# Mutating a minibinder along a strand of poly [ADP-ribose] polymerase

The binder covers an exposed β-strand and the neighboring hydrophobic and charged side chains of its target, a poly [ADP-ribose] polymerase from Osteoglossocephalai. All structures and binding effects described here come from modelling, so experiments might show something different.

Target sequence, possibly a single domain: MTDYHTKCLEVIKRKHAVDVQVQGTIIAVSGFKDYVTAAISDVKLLLENISNAVSDKEILKTVQWVHHNPITSKAKAYSTDAIVFIENAWRMKLKKVDILFDNQPHIINFEKMQEYNIASGKSGFFCCCFLVVQVEKLMNRLLYNQYKLKKASVLQHSTQPVVERVLYHGTSEGSVKEICVHGFNRSFSTVYGQGVYFAVNSALSVQDQYSPPNADGYKFIFASKVLTGDFTKGCHSMKTAPLKETGDIPLRYDSVTDDITKPTMFVIFNDTQAFPEYLITWGSSTTSCLCLLRRTRTLGATQQS

Starting minibinder, 76 residues: MRVLVILRIISDPDEDQEKLVEDIEEMLERFAEENPGVLSITYISDGDDDFFFVLLDNEKDAKKLIKAILKVLSSS

Folding the sequences together gives this model.
């Protein structure tokens, strides 16, 4: 029985106009029959919370519920007892639950994701602060049609059995809309020349220099189809892919890489050689994750023209 | 750390969204059977898009799920 739970019992006494006595592990509720009946459900929920100490440790390892102050835009974690209480209520699919915050009773409404201070009448928000990974399928018909035409051209002349790869491109939030609408143009040039850089392993693309976090701590990574075709080793000063040794028609390599045998990255020099297929938003945040996710959905919709 | 994986499928009148949603549902059902770290799966369809929300209790299972999602999407 914590100090938090003792205070919760005092709130129940006043809310239902009943007497509540703690007798070791027994909580006795007395008063008029209708008032006692109403108080019993609140007492049962409190008892379930108190009796689940092992489950409480598991919850506290994986879950953090926070209060969001709408005036200051600051987040404050609920007490550990309150976090467990909110999480258990959420897992039980309750529509609302009463908690203590700053020693005052508040109503948590899971349907609205809203917190209401009963004494003051003030409203706020609450959320679960956790790691968010969002995967959005992108549909830009113009870019896709241009990519398909380039793919047919690459297939016609390629000596490689694999001409297309799924590769990753990290970027800033400010560049996401441009890439979704216009694709990967050469303004995104990288270390290996004047082309556009793509990583084989997405772990490289999560580095801050490639995917700087936005104000909320989220990073942006495209998973793209890329026409690597015939490739060779590149260097830092290249503005175009080098010429192939062909007998009939002078053709350029389709891309360059850091290592011909075990590539870790590729660079392309033609805007139509890559197609942004998925946007991956990655990170953790102390702000409302559900509200943030609603705002990011509009980035995919701007691709339809 | 708990992870929320969101899959958003943008409405496309020229493609069979129902088949894609079925393929994803089948994959998610099997994934949840094989990976006890999956806490909940929610499907929401609004007038424009289809959403899958998958709550997991760890990052390892979330990484596996992202790979599985991309595999299903790339085969359609």
């Amino acid at each position: 029985m914590t100090d938090y739970h003792t205070k919760c019992l005092e709130v129940i006494k006043r809310k239902h106009a009943v007497d509540v006595q703690v007798q070791g592990t027994i909580i006795a509720v007395s008063g008029f029959k209708d008032y006692v009946t109403a108080a019993i459900s609140d007492v049962k929920l409190l008892l379930e919370n108190i009796s689940n100490a092992v489950s409480d440790k598991e919850i506290l390892k994986t879950v953090q519920w926070v209060h969001h102050n709408p005036i200051t835009s600051k987040a404050k974690a609920y007490s550990t007892d309150a976090i467990v209480f909110i999480e258990n209520a959420w897992r039980m699919k309750l529509k609302k639950v009463d908690i203590l915050f700053d020693n005052q009773p508040h109503i948590i409404n899971f349907e609205k994701m809203q917190e209401y201070n009963i004494a003051s009448g003030k409203s706020g928000f609450f959320c679960c602060c956790f790691l968010v990974v969002q995967v959005e399928k992108l549909m830009n018909r113009l870019l896709y049609n241009q990519y398909k035409l380039k793919k047919a051209s690459v297939l016609q002349h390629s000596t490689q059995p694999v001409v297309e790869r799924v590769l990753y491109h990290g970027t800033s939030e400010g560049s996401v809309k441009e890439i979704c609408v216009h694709g990967f143009n050469r303004s995104f040039s990288t270390v290996y020349g004047q082309g556009v850089y793509f990583a084989v392993n997405s772990a490289l693309s999560v580095q801050d220099q490639y995917s700087p976090p936005n104000a909320d701590g989220y990073k942006f990574i495209f998973a793209s189809k890329v026409l690597t075709g015939d490739f060779t080793k590149g260097c830092h000063s290249m503005k175009t892919a080098p010429l192939k040794e062909t007998g009939d028609i002078p053709l350029r390599y389709d891309s360059v890489t850091d290592d011909i045998t075990k590539p870790t990255m590729f660079v392309i020099f033609n805007d139509t050689q890559a197609f942004p297929e998925y946007l991956i938003t990655w990170g953790s945040s102390t702000t409302s994750c559900l509200c943030l996710l609603r705002r990011t959905r509009t980035l995919g919709a701007t691709q339809q023209s | 750390m708990r992870v929320l994986v969101i899959l958003r499928i943008i409405s496309d009148p020229d493609e069979d969204q129902e088949k894609l949603v079925e393929d994803i549902e089948e994959m998610l059902e099997r994934f949840a059977e094989e990976n006890p770290g999956v806490l909940s799966i929610t499907y929401i369809s609004d007038g424009d898009d289809d959403f899958f929300f998958v709550l997991l209790d760890n990052e390892k299972d979330a990484k596996k799920l992202i790979k599985a999602i991309l595999k299903v999407l790339s085969s359609s």

The binder's first strand pairs with target residues L131 to K137 through backbone hydrogen bonds, while its second helix lies against target V133, V135 and Y278. Target residues are always labelled as such, and all others belong to the binder. Each variant is made from the parent sequence, the best design so far, and compared with it.

## The paired strands and nearby loops

In R8K+D48E, the original R8 forms a salt bridge with target E136 and contacts target R297, while D48 has no lasting partner. The variant is predicted to be tolerated, leaving the parent sequence unchanged. K8 loses target R297 but keeps the salt bridge and strand pairing, suggesting that either positive side chain can serve.

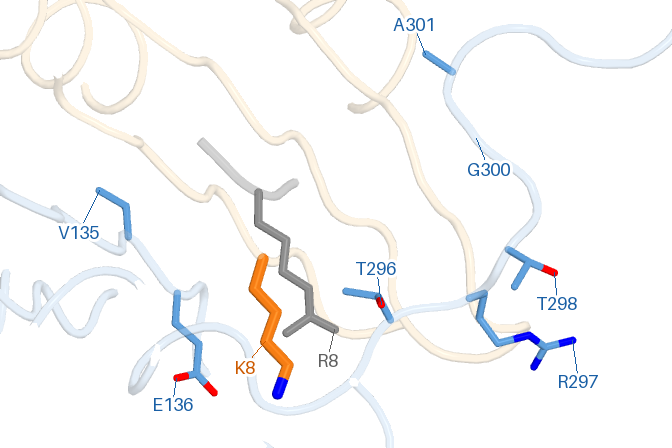
R8K, with the old side chain in gray, the new one in orange, and target residues including V135, E136 and R297 in blue. Dashes in these pictures mark polar contacts in a single prediction; the text goes by what most predictions agree on, which may be fewer bonds.

R8K+I9Y+D57E combines the same lysine with mutations at I9, which has no stable contact, and D57, which grazes target T62. The modelled interaction gets stronger, and this becomes the parent sequence. Y9 packs against and hydrogen-bonds to target K137, whereas K8 lacks the salt bridge and E57 approaches the like-charged target E58. Tyrosine's ring and hydroxyl plausibly help, although their contribution is not isolated.

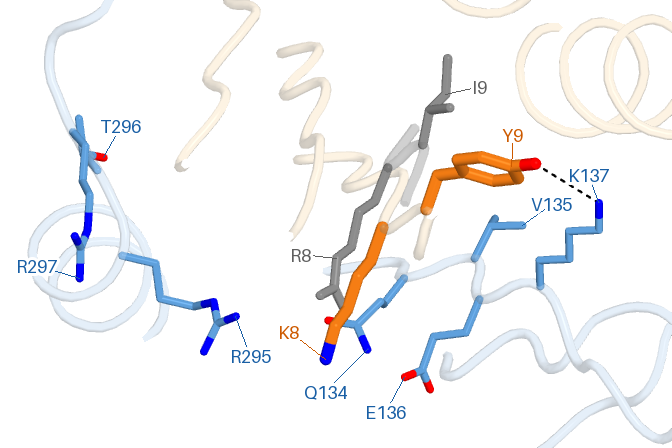
R8K and I9Y with target V135, E136, K137 and R297.

R2L+L39I+L55F replaces R2, which forms a salt bridge with target E87, and L55, which joins R2 against target F130; L39 has no regular partner. The combination is computed to be unfavorable and is dropped. L2 keeps only a backbone bond to target L131, and F55 loses its packing. The missing charge or a poorly fitting ring could be responsible.

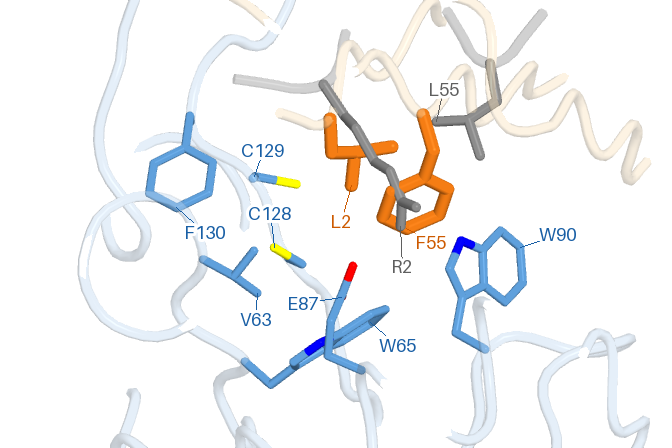
R2L and L55F with target E87, W90 and F130.

## The rim and center of the interface

S40G+K67E alters S40, which brushes target Q303, and K67, a helix residue without a steady contact. These mutations are expected to enhance affinity, and both are carried forward. G40 has no stable contact and E67 only skims target Y168, but the binder shifts, and E57 gains a salt bridge with target R91. The benefit may therefore be indirect.

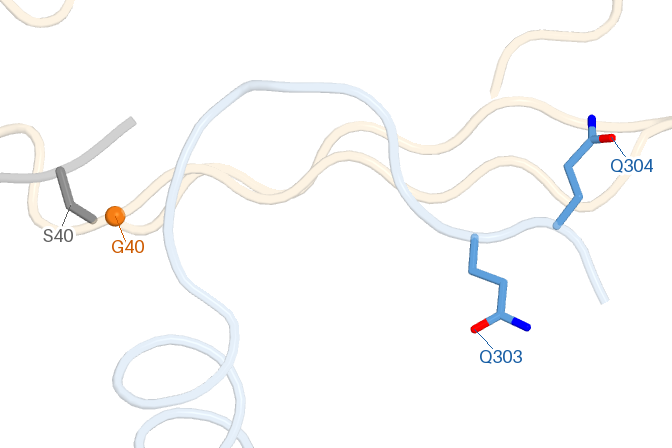
S40G with target Q303 and Q304.

K8R+Y9I+E57D restores three starting residues where the parent sequence touches target E136, K137 and R91, respectively. In the model it scores far below the parent sequence and is discarded. R8 forms a salt bridge with target E136, but I9 and D57 lose their partners. Since arginine and lysine seemed interchangeable earlier, losing the tyrosine or glutamate's longer reach is the likelier cause.

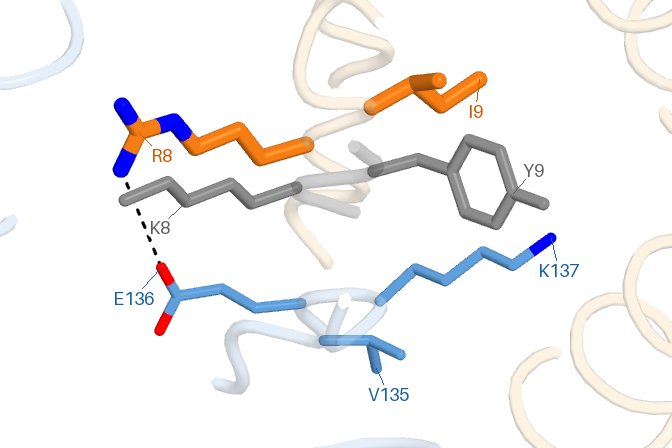
K8R and Y9I with target V135, E136 and K137.

In S45N+E59L, the old serine lightly touches target Q303, and the glutamate rests against target L131 and W282. The modelled interaction gets weaker, so neither mutation is kept. N45 has no stable contact, and L59 retains only target W282. Hydrophobic neighbors do not guarantee that leucine fits better than glutamate, whose methylene groups can also pack.

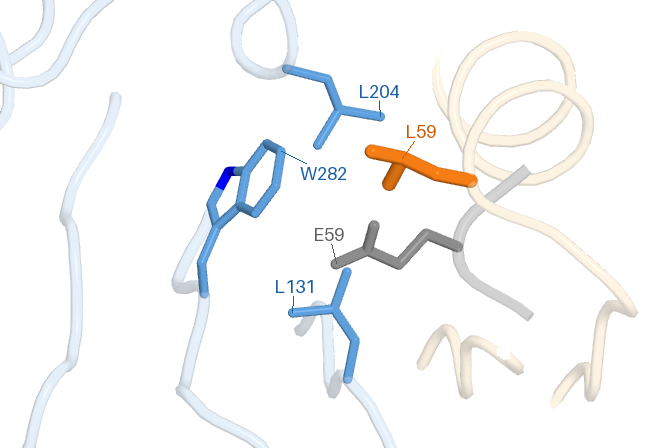
E59L with target L131, L204 and W282.

L4N+I10V+E29M+I66A replaces L4, which pairs with the target strand and packs against target F130. I10 grazes target K137 and M139, E29 touches target L299, and I66 covers target V135. The set is predicted to be severely damaging and is rejected. No reliable binding arrangement emerges, so new contacts cannot be read. Stripping hydrophobic bulk from positions 4 and 66 is a plausible cause.

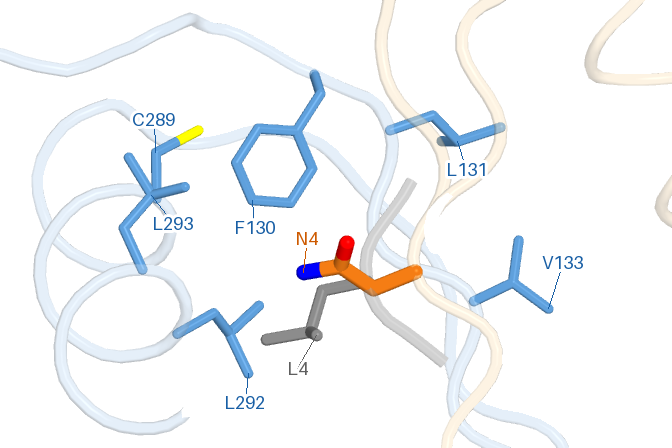
L4N with target F130, L131, V133 and L293.

V3M+K8N changes V3, which sits against target L131 and V133, and K8, which lies along target E136. It is expected to reduce affinity, and the parent sequence stands. M3 trades target V133 for target W282, while N8 keeps only a backbone bond to target V135. A short, neutral side chain probably suits the nearby glutamate less well, though the methionine may also contribute.

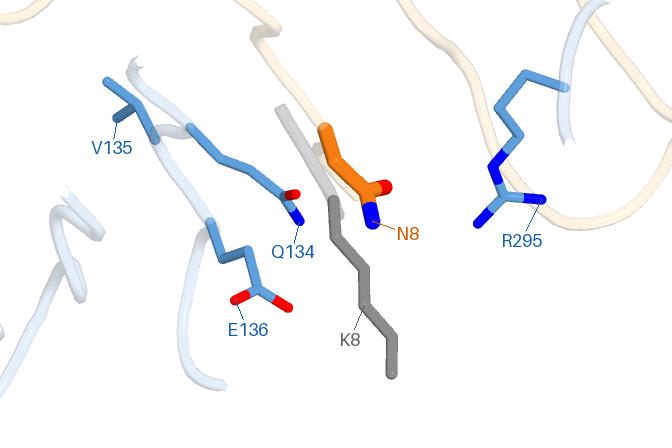
K8N with target Q134, V135 and E136.

## The second helix and the adjoining strand

E57D+L70E shortens the residue that bridges to target R91 and replaces a leucine lodged against target Y168, A223 and Y278. The pair is computed to be strongly unfavorable and is set aside. The model finds no dependable placement for the binder. Burying a carboxylate in this largely nonpolar patch is probably costly, and aspartate may also fall short of target R91.

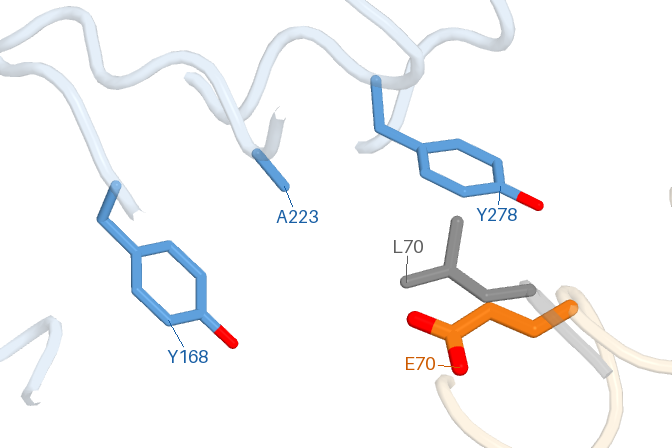
L70E with target Y168, A223 and Y278.

L7W+S11A+L20I+L70I changes that same leucine, along with L7 against target V135, S11 at the edge of target M139, and L20, which lacks a steady contact. This variant is predicted to be advantageous and becomes the parent sequence. I70 keeps the patch and adds target V166, W7 only grazes target V135, and A11 and I20 have no stable partners. Isoleucine may fit more snugly, but the four mutations cannot be separated.

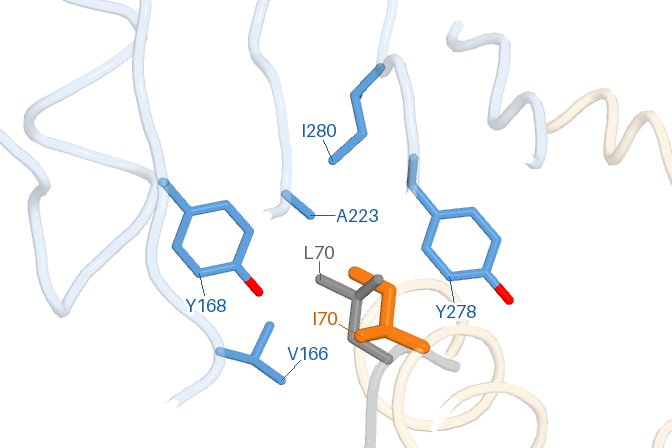
L70I with target V166, Y168, A223 and Y278.

K8M+F52Y replaces K8, now in a salt bridge with target E136, and F52, which just reaches target L299. The modelled interaction gets much weaker, and both are dropped. M8 loses the salt bridge and its backbone bonds, Y52 has no lasting contact, and Y9 releases target K137. Together with the asparagine variant, this suggests that position 8 needs positive charge, with length alone insufficient.

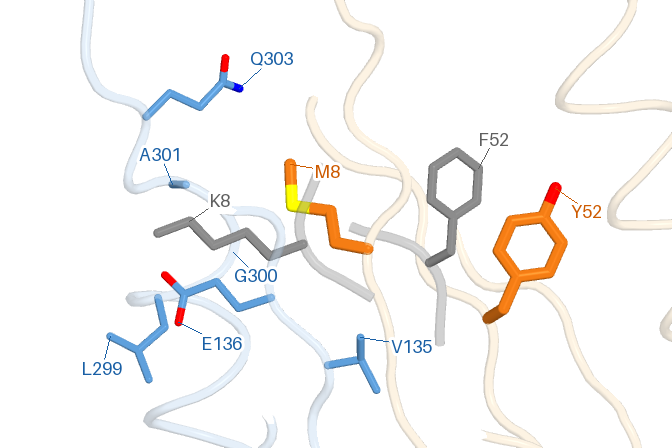
K8M and F52Y with target V135, E136 and L299.

In F51L+I69L, the original F51 has no steady contact and I69 leans on target Y278. The pair is computed to be favorable and joins the parent sequence. Neither leucine holds a target contact, so direct interactions do not explain the result. However, W7 now packs against target V135 and Y278, and I10 gains a backbone bond to target K137, perhaps through repacking within the binder.

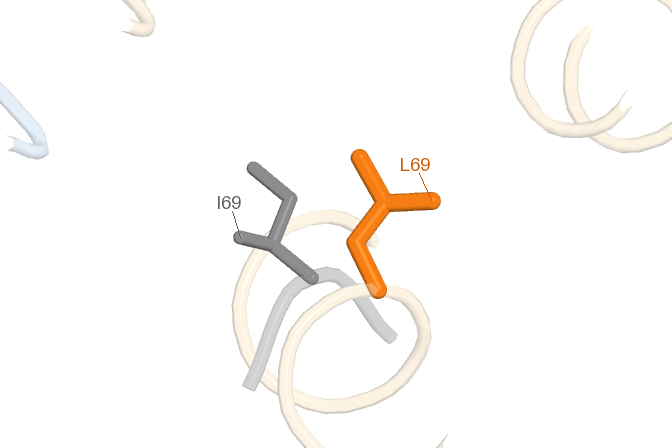
I69L, with the old binder overlaid on the new pose and no target residue near enough to draw.

## The loop after the first strand and the helix surfaces

I10T+M27E+K71R replaces I10, which contacts target K137, and two helix residues without regular partners. Predicted affinity is essentially unchanged, so the parent sequence stays. T10 only brushes target K137 and M139, while E27 and R71 gain no stable contact. The packing of I10 appears dispensable in this combination.

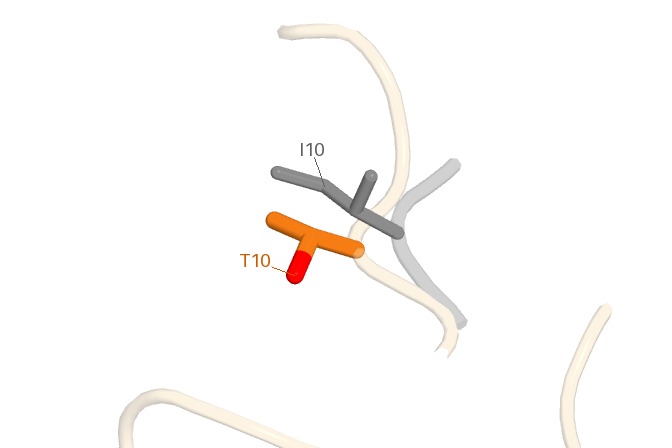
I10T, with the old binder superimposed on the new pose and no target residue within drawing range.

I10T+K63S pairs that threonine with a mutation at K63, which skims target S202 and A203. This variant scores below the parent sequence in the model and is not kept. T10 packs against target M139, S63 grazes target S202 and W282, and K8 loses its contacts with target E136 and K137. The earlier tolerance of I10T points toward K63S or the combination, although the slight contacts at position 63 offer little explanation.

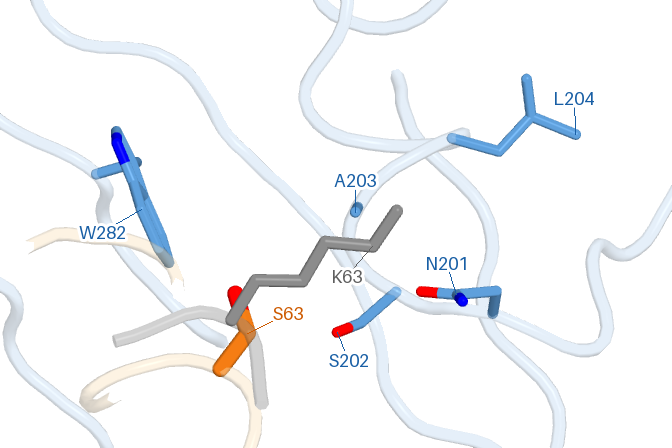
K63S with target S202, A203 and W282.

## The interface as a whole

The best design comes from the F51L+I69L variant and carries L7W+R8K+I9Y+S11A+L20I+S40G+F51L+D57E+K67E+I69L+L70I. Its modelled interaction is far stronger than the starting design's, with a confidently predicted interface.

Final sequence: MRVLVIWKYIADPDEDQEKIVEDIEEMLERFAEENPGVLGITYISDGDDDLFFVLLENEKDAKKLIEALIKVLSSS

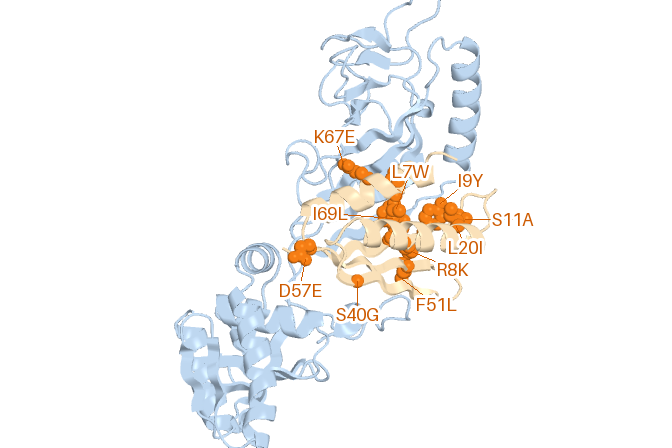
The final complex, with the target in pale blue, the binder in pale orange, and side chains that differ from the start as orange spheres.

The predictions favor a binder whose positions 2 to 10 form backbone hydrogen bonds along target L131 to K137, supported by hydrophobic side chains at 3, 4, 6 and 7. They favor lysine or arginine at 8 beside target E136, and tyrosine at 9 against target K137. R2 and E57 supply opposite charges to target E87 and R91, respectively. On the second helix, the preferred residues are glutamate at 59 against target W282, and aliphatic side chains at 66 and 70 over target V135, A223 and Y278.

The predictions argue against neutral residues at 2 or 8, a shorter acid at 57, a polar residue at 4, a small one at 66 and a negative charge at 70. Each preference is an inference, because every variant carries several mutations.